Designing a minibinder against a GIY-YIG nuclease

How does a small protein grip a surface where lysines, arginines and glutamate lie among tyrosines and a methionine? Charged groups are costly to pull out of water, while nonpolar groups favor burial, and here they are close neighbors. This is the problem posed by a largely helical site on our target, a GIY-YIG nuclease family protein from Eggerthellaceae.

The target sequence is: MQAPGSDSSSFFLYVLECADGTWYTGYTVDVDERVRAHNAGAGAKYTRSRRPVRLLVQATFATKHEAMSAEYRFKRLSRRQKERLVRRAAREPFEHVLRAIMPSAPARADKDEAPSAEDAEGGAVA

Our starting minibinder has 64 residues: MSDAELEAELGIALAALRRYLRNPRRFERVLARFVRLYPQVKSPDIRARQERRYHEVDDNVGDG

Structure prediction before any mutation:
Amino acid sequence: MQAPGSDSSSFFLYVLECADGTWYTGYTVDVDERVRAHNAGAGAKYTRSRRPVRLLVQATFATKHEAMSAEYRFKRLSRRQKERLVRRAAREPFEHVLRAIMPSAPARADKDEAPSAEDAEGGAVA
Amino acid sequence: MSDAELEAELGIALAALRRYLRNPRRFERVLARFVRLYPQVKSPDIRARQERRYHEVDDNVGDG
Repeated sequence: MQAPGSDSSSFFLYVLECADGTWYTGYTVDVDERVRAHNAGAGAKYTRSRRPVRLLVQATFATKHEAMSAEYRFKRLSRRQKERLVRRAAREPFEHVLRAIMPSAPARADKDEAPSAEDAEGGAVA
Repeated sequence: MSDAELEAELGIALAALRRYLRNPRRFERVLARFVRLYPQVKSPDIRARQERRYHEVDDNVGDG
């Protein structure tokens, strides 16, 4: 079993459940190491006071840009939208699930999906 | 561009990412610039520092 050990060719978005029931979304090249860092208090300010944390799901991307963009976009979803997407990950790879929120070039199904656009407008526009 | 100049530009980009957390258009534009500049850094130490700083851009935003 090889670990990437050095420069990884894979980049990850991951989602943690914190002790208070809240979720934390992050980006990393080594999920196991990052979860251990969070639980050791060396992860993030948000999780330090909310330990222990547990990995809920992770998504694999081929580029750093994709992983960082996915992280940003997922963080901005409502809690309901996050739960809906994470539940789908039980049946398909999470990176496939996340296509619904990525800025895919063609405006096909993902752009026309009401929940994401609906939530964004409902939450942001006053 | 030198590593010193890249580090300065990346620092400006990181500050902008933090400022634009609630502005998706500006955030994505700055993210694209960050990702374009980041691989040009030759020093592993500078690259590791920028990675650590990126992790902190959004570390106060949880689901709470």

None of these binders has been made or assayed; structures and outcomes alike are computed. Each mutant is built on the best binder so far, the template, and compared with it.

1. We begin with leucine 21 to glutamine, in a binder loop, which is predicted to weaken binding. Backbone hydrogen bonds to the target's Tyr72 and Arg76 survive, but the leucine's packing against Arg76 goes. Although contacts also change around the binder's Asp58 and Asp59, the simplest reading is that a nonpolar side chain suits this spot.

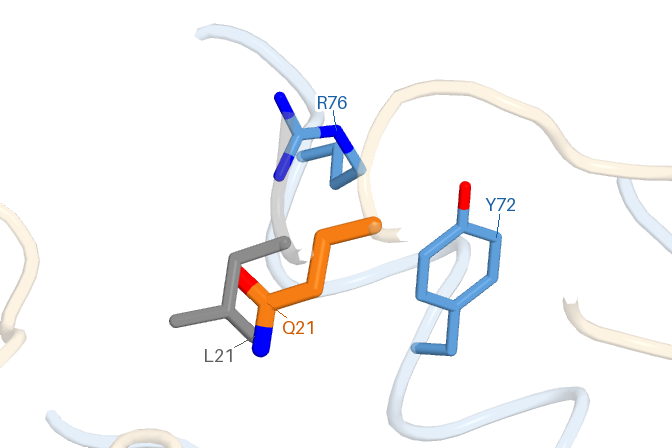
Leucine 21 to glutamine, with the old side chain in gray, the new one in orange and the target's Tyr72 and Arg76 in blue. Each close-up shows one of several predicted models, with close polar atoms joined by dashes; the text counts only contacts that most of the models share.

2. Tyrosine 54 to glutamate, in the binder's third helix, ranks far lower. The tyrosine rests on the target's Met68 and hydrogen-bonds to its Glu71. The mutant cannot be placed reliably, but glutamate would plausibly leave Met68 uncovered and repel Glu71.

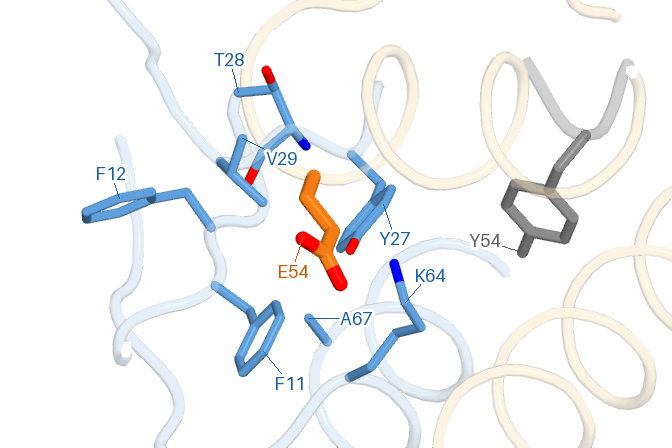
Tyrosine 54 to glutamate, overlaid on the template's pose near the target's Tyr27, Lys64 and Ala67.

3. One turn earlier, glutamate 51 to methionine outperforms the template in silico. A salt bridge to the target's Lys64 gives way to packing against its Tyr27 and Met68. Covering those side chains is apparently worth more than the ion pair, and this mutant becomes the template.

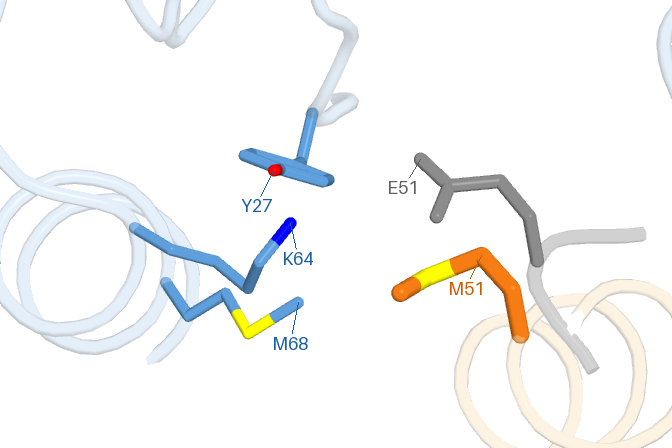
Glutamate 51 to methionine, with the target's Tyr27, Lys64 and Met68.

4. Aspartate 58 to methionine, also in helix 3, is predicted to strengthen binding. The aspartate pairs with the target's Arg76, whereas methionine lies against its Glu71, Tyr72 and Lys75. Remember that even charged residues offer hydrocarbon stems for packing. The binder shifts, bringing its Val61 onto the target's Tyr72, its Pro24 onto Arg76 and its Asp59 into a hydrogen bond with Tyr24, while losing a backbone bond to Trp23. We carry Met58 forward.

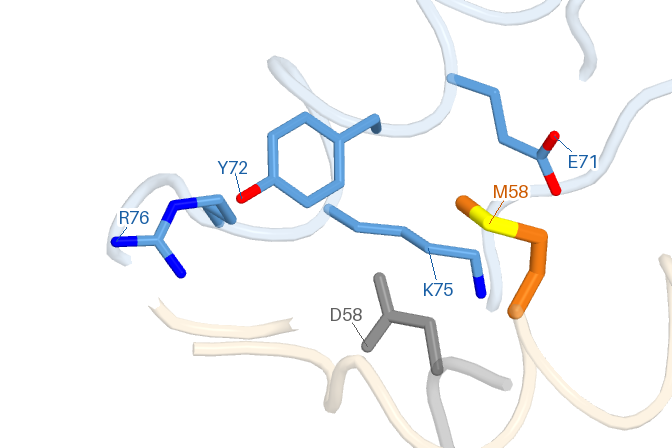
Aspartate 58 to methionine, with the target's Glu71, Tyr72, Lys75 and Arg76.

5. Valine 35 to threonine, in helix 2, together with methionine 58 to glutamine, is expected to hurt. Threonine keeps the valine's contacts with the target's Lys64 and His65. Glutamine holds on to the target's Lys75 but leaves Glu71 and Tyr72, and the binder's Val61 also slips off Tyr72. That points toward position 58, though the pair cannot settle it.

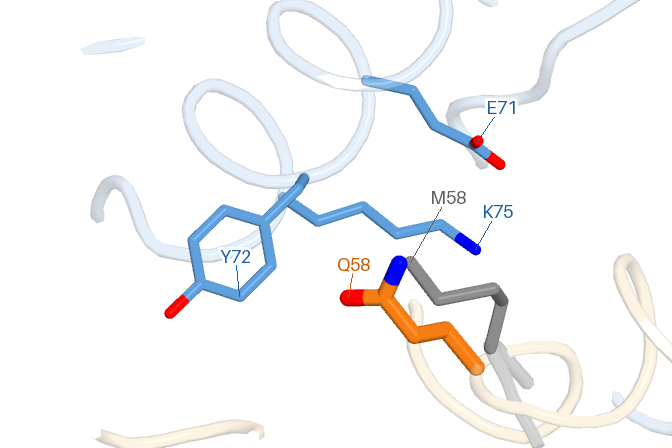
Methionine 58 to glutamine, with the target's Glu71, Tyr72 and Lys75.

6. Methionine 58 to glutamate, on its own, underperforms badly in silico. It gains a salt bridge to the target's Lys75, yet gives up packing on Glu71 and Tyr72, and the binder's Pro24 and Val61 lose their contacts as the pose moves. A negative charge near the target's Glu71 may add to the cost.

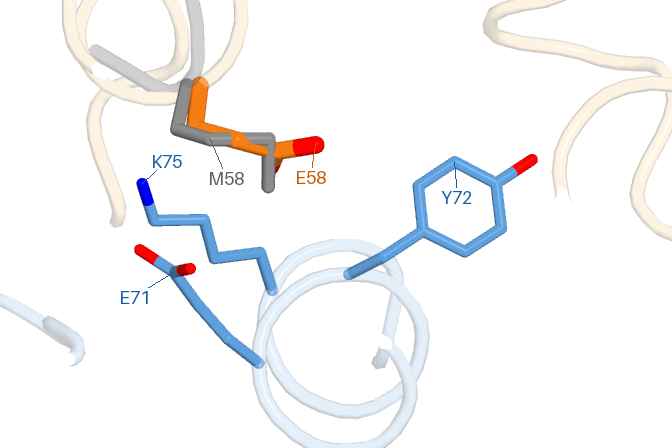
Methionine 58 to glutamate, with the target's Glu71, Tyr72 and Lys75.

7. Combining asparagine 23 to glutamine with phenylalanine 27 to arginine is predicted to weaken binding greatly. In the template, loop residue Asn23 only grazes the target's Tyr72, while Phe27 in helix 2 leans on it. No dependable pose emerges for the mutant. Replacing an aromatic ring with a positive charge near the target's Arg76 is a likely cause, but neither mutation is tested alone.

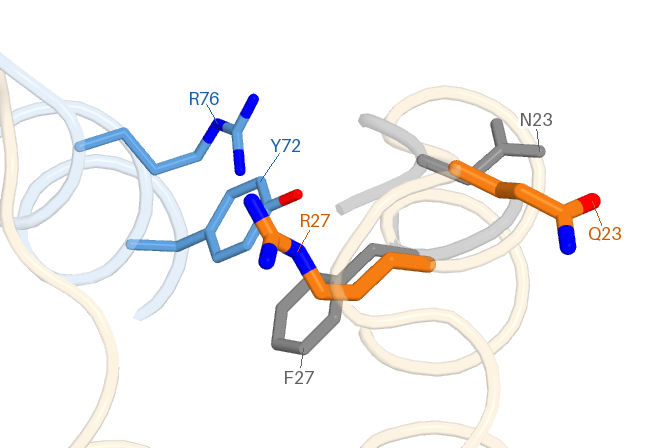
Asparagine 23 to glutamine and phenylalanine 27 to arginine, overlaid on the template's pose beside the target's Tyr72 and Arg76.

8. Tyrosine 54 to tryptophan ranks about level with the template. Despite a shift in pose, the indole covers the target's Met68 and hydrogen-bonds to Glu71, as the phenol does. Set beside the glutamate mutant, this suggests a preference for an aromatic ring bearing a hydrogen-bond donor. Tyr54 stays.

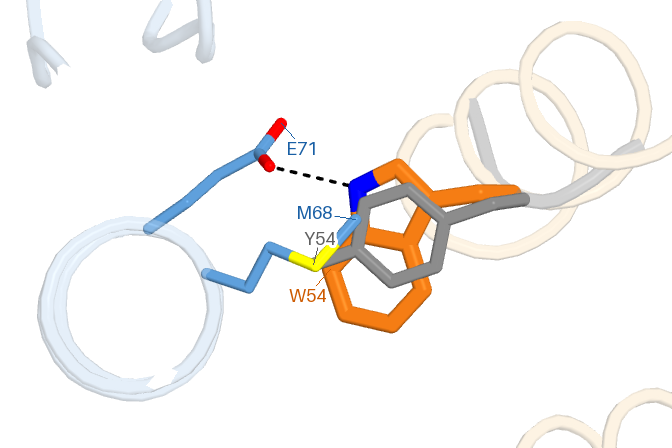
Tyrosine 54 to tryptophan, with the template overlaid on the new pose beside the target's Met68 and Glu71.

9. Asparagine 23 to methionine with arginine 36 to aspartate leaves predicted binding essentially unchanged. Position 23 still just brushes the target's Tyr72. Position 36, in helix 2, loses its salt bridge to the target's Glu118 and finds no lasting partner. That bridge looks dispensable, unless the mutations offset each other. We keep neither.

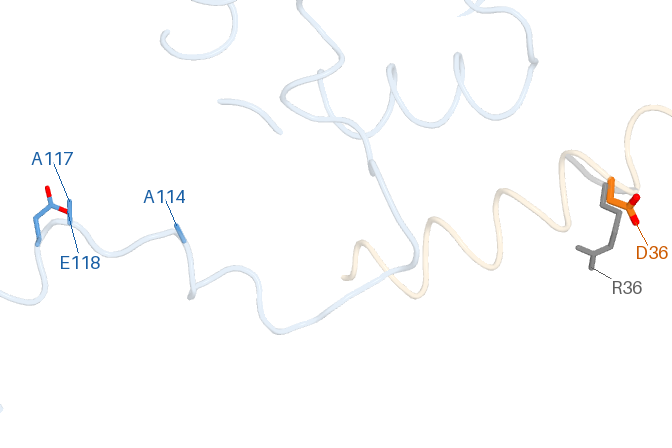
Arginine 36 to aspartate, with the target's Ala114, Ala117 and Glu118.

10. Glutamate 28 to tryptophan, in helix 2, is expected to hurt severely. The glutamate hydrogen-bonds to the target's Ser69 and pairs with its Arg73. Tryptophan trades these for packing against the target's His65, Ser69 and Pro103, plus a backbone hydrogen bond to His65. Added bulk seems a poor substitute for well-matched polar partners.

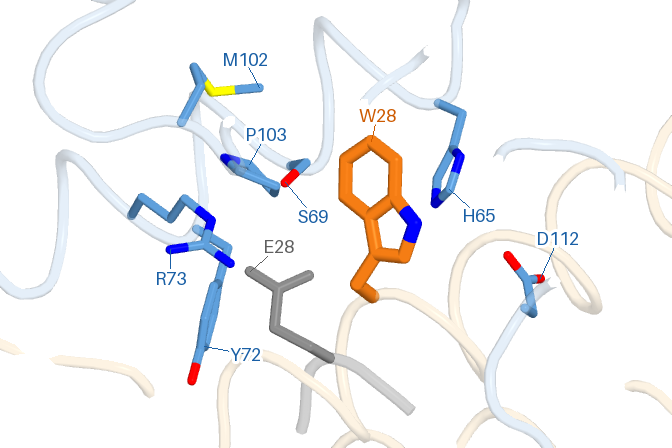
Glutamate 28 to tryptophan, with target residues including His65, Ser69, Arg73 and Pro103.

11. At the same position, glutamate 28 to aspartate ranks lower. It keeps the links to the target's Ser69 and Arg73 and adds a backbone bond to His65, so the contacts alone do not explain the result. Perhaps the shorter side chain draws the binder into a less favorable pose.

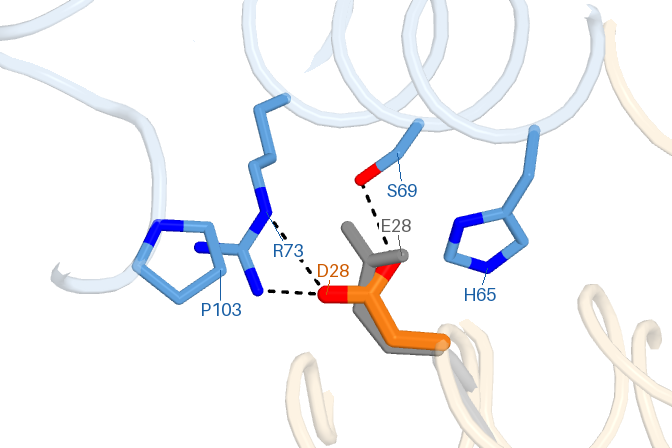
Glutamate 28 to aspartate, with the template overlaid on the new pose beside the target's His65, Ser69 and Arg73.

12. The mutant carrying arginine 36 to tryptophan and methionine 58 to asparagine underperforms by a wide margin in silico. Tryptophan makes no stable contact in place of the bridge to the target's Glu118. Asparagine retains only a backbone bond to the target's Lys75, and the binder's Val61 again leaves the target's Tyr72. The loss fits the other polar residues at 58, although Trp36 may contribute.

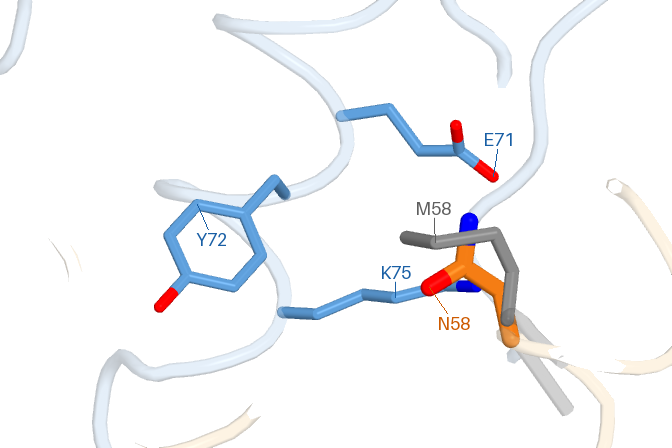
Methionine 58 to asparagine, with the target's Glu71, Tyr72 and Lys75.

13. Aspartate 59 to tryptophan, in helix 3, is predicted to weaken binding. Both residues touch and hydrogen-bond to the target's Tyr24, and tryptophan also reaches its Ala44 as the binder moves. These contacts offer no clear reason for the decline.

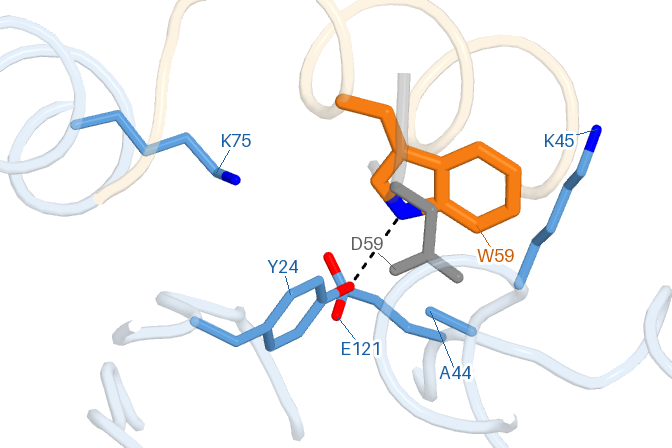
Aspartate 59 to tryptophan, with target residues including Tyr24, Ala44 and Lys45.

14. Proline 24 to phenylalanine, at the start of helix 2, paired with methionine 51 to phenylalanine, ranks much lower. Position 24 keeps the target's Arg76 and adds Tyr72, while position 51 keeps the target's Tyr27 but loses Met68. A rigid ring may fit poorly where methionine can bend, or proline may help shape the helix's start. We cannot separate the two.

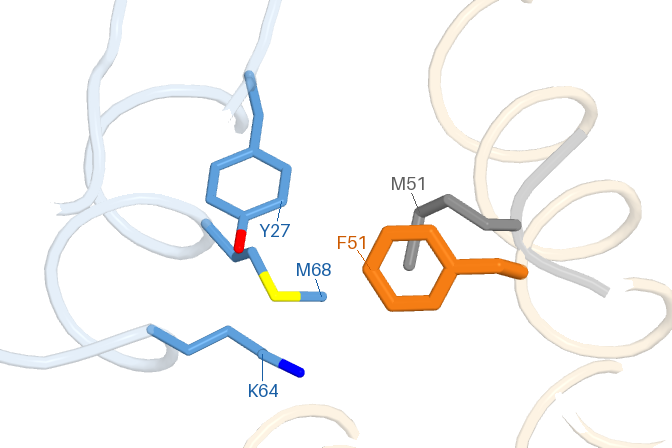
Methionine 51 to phenylalanine, with the target's Tyr27, Lys64 and Met68.

15. Glycine 64 to arginine, at the binder's C-terminus, is expected neither to help nor to hurt. Glycine only skims the target's Arg79 and Lys82, whereas arginine pairs backbones with its Trp23 and rests on Tyr46. The cost of ordering a loose tail may cancel these gains. Gly64 stays.

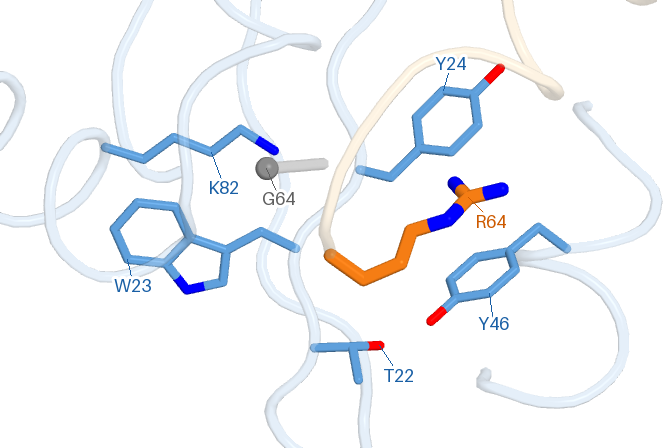
Glycine 64 to arginine, with the template overlaid on the new pose beside the target's Trp23, Tyr46 and Lys82.

16. Histidine 55 to tyrosine, in helix 3, performs much like the template in silico. Either ring sits against the target's Tyr27, and tyrosine also hydrogen-bonds to that residue's backbone and reaches the target's Arg34. Why this brings no gain is unclear, and we retain His55.

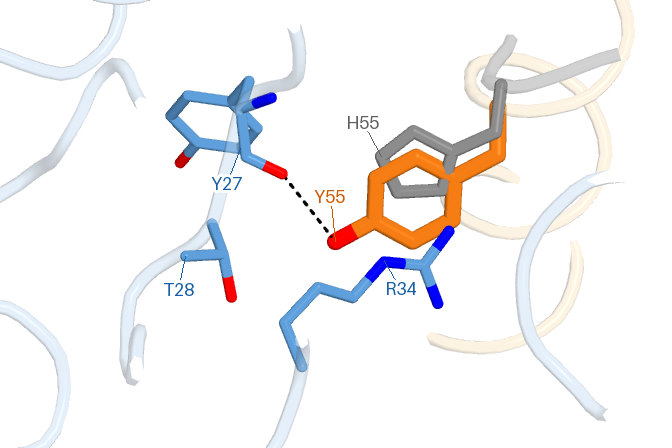
Histidine 55 to tyrosine, with the target's Tyr27, Thr28 and Arg34.

17. Together, proline 39 to aspartate and aspartate 63 to proline are predicted to strengthen binding. Position 39 in helix 2, previously without a steady partner, forms a salt bridge to the target's Lys64, although the binder's Arg47 now brings a like charge close to that lysine. In the tail, position 63 gives up a bridge to the target's Lys82, settles against Tyr46 and makes backbone hydrogen bonds to Thr25 and Lys75. The flanking glycines add backbone bonds too. The new ion pair, a stiffer tail or both may be responsible, and we keep both mutations.

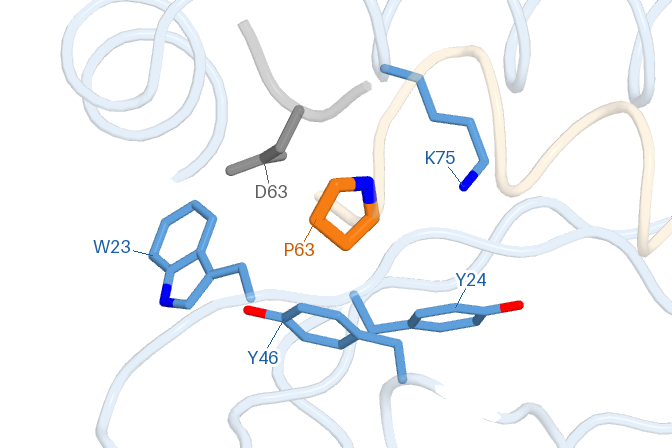
Aspartate 63 to proline, with the template overlaid on the new pose beside the target's Trp23, Tyr24, Tyr46 and Lys75.

The best design of the series carries Asp39, Met51, Met58 and Pro63, and ranks far above the start, with a confidently predicted interface: MSDAELEAELGIALAALRRYLRNPRRFERVLARFVRLYDQVKSPDIRARQMRRYHEVMDNVGPG

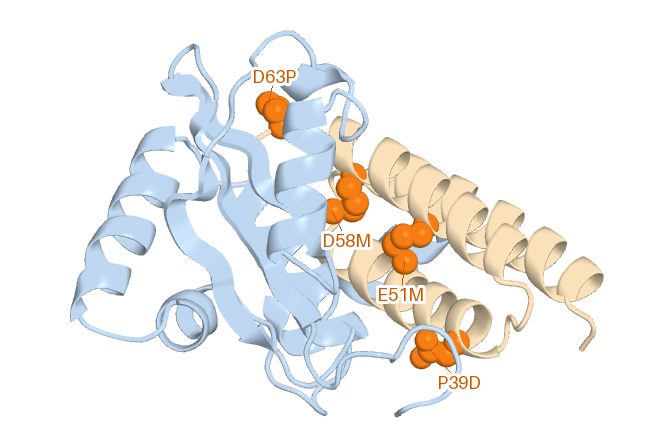
The final complex, with the target in pale blue, the binder in pale orange and side chains that differ from the start as orange spheres.

So what does this target want? Along the binder's third helix, the predictions favor flexible nonpolar side chains: methionine at 51 against the target's Tyr27 and Met68, and methionine at 58 across its Glu71, Tyr72 and Lys75. Between them, position 54 does best with an aromatic hydrogen-bond donor, tyrosine or tryptophan. The binder's Leu21, and probably its Phe27, are worth keeping near the target's Tyr72 and Arg76.

The predictions favor charge in particular places, above all a glutamate at 28 reaching the target's Ser69 and Arg73. An aspartate at 39, facing the target's Lys64, is favored in combination with proline at 63. They argue against polar residues at 58, glutamate at 51 or 54, and tryptophan at 28 or 59. In these models, matching each side chain to its neighbors matters more than simply touching more of the target.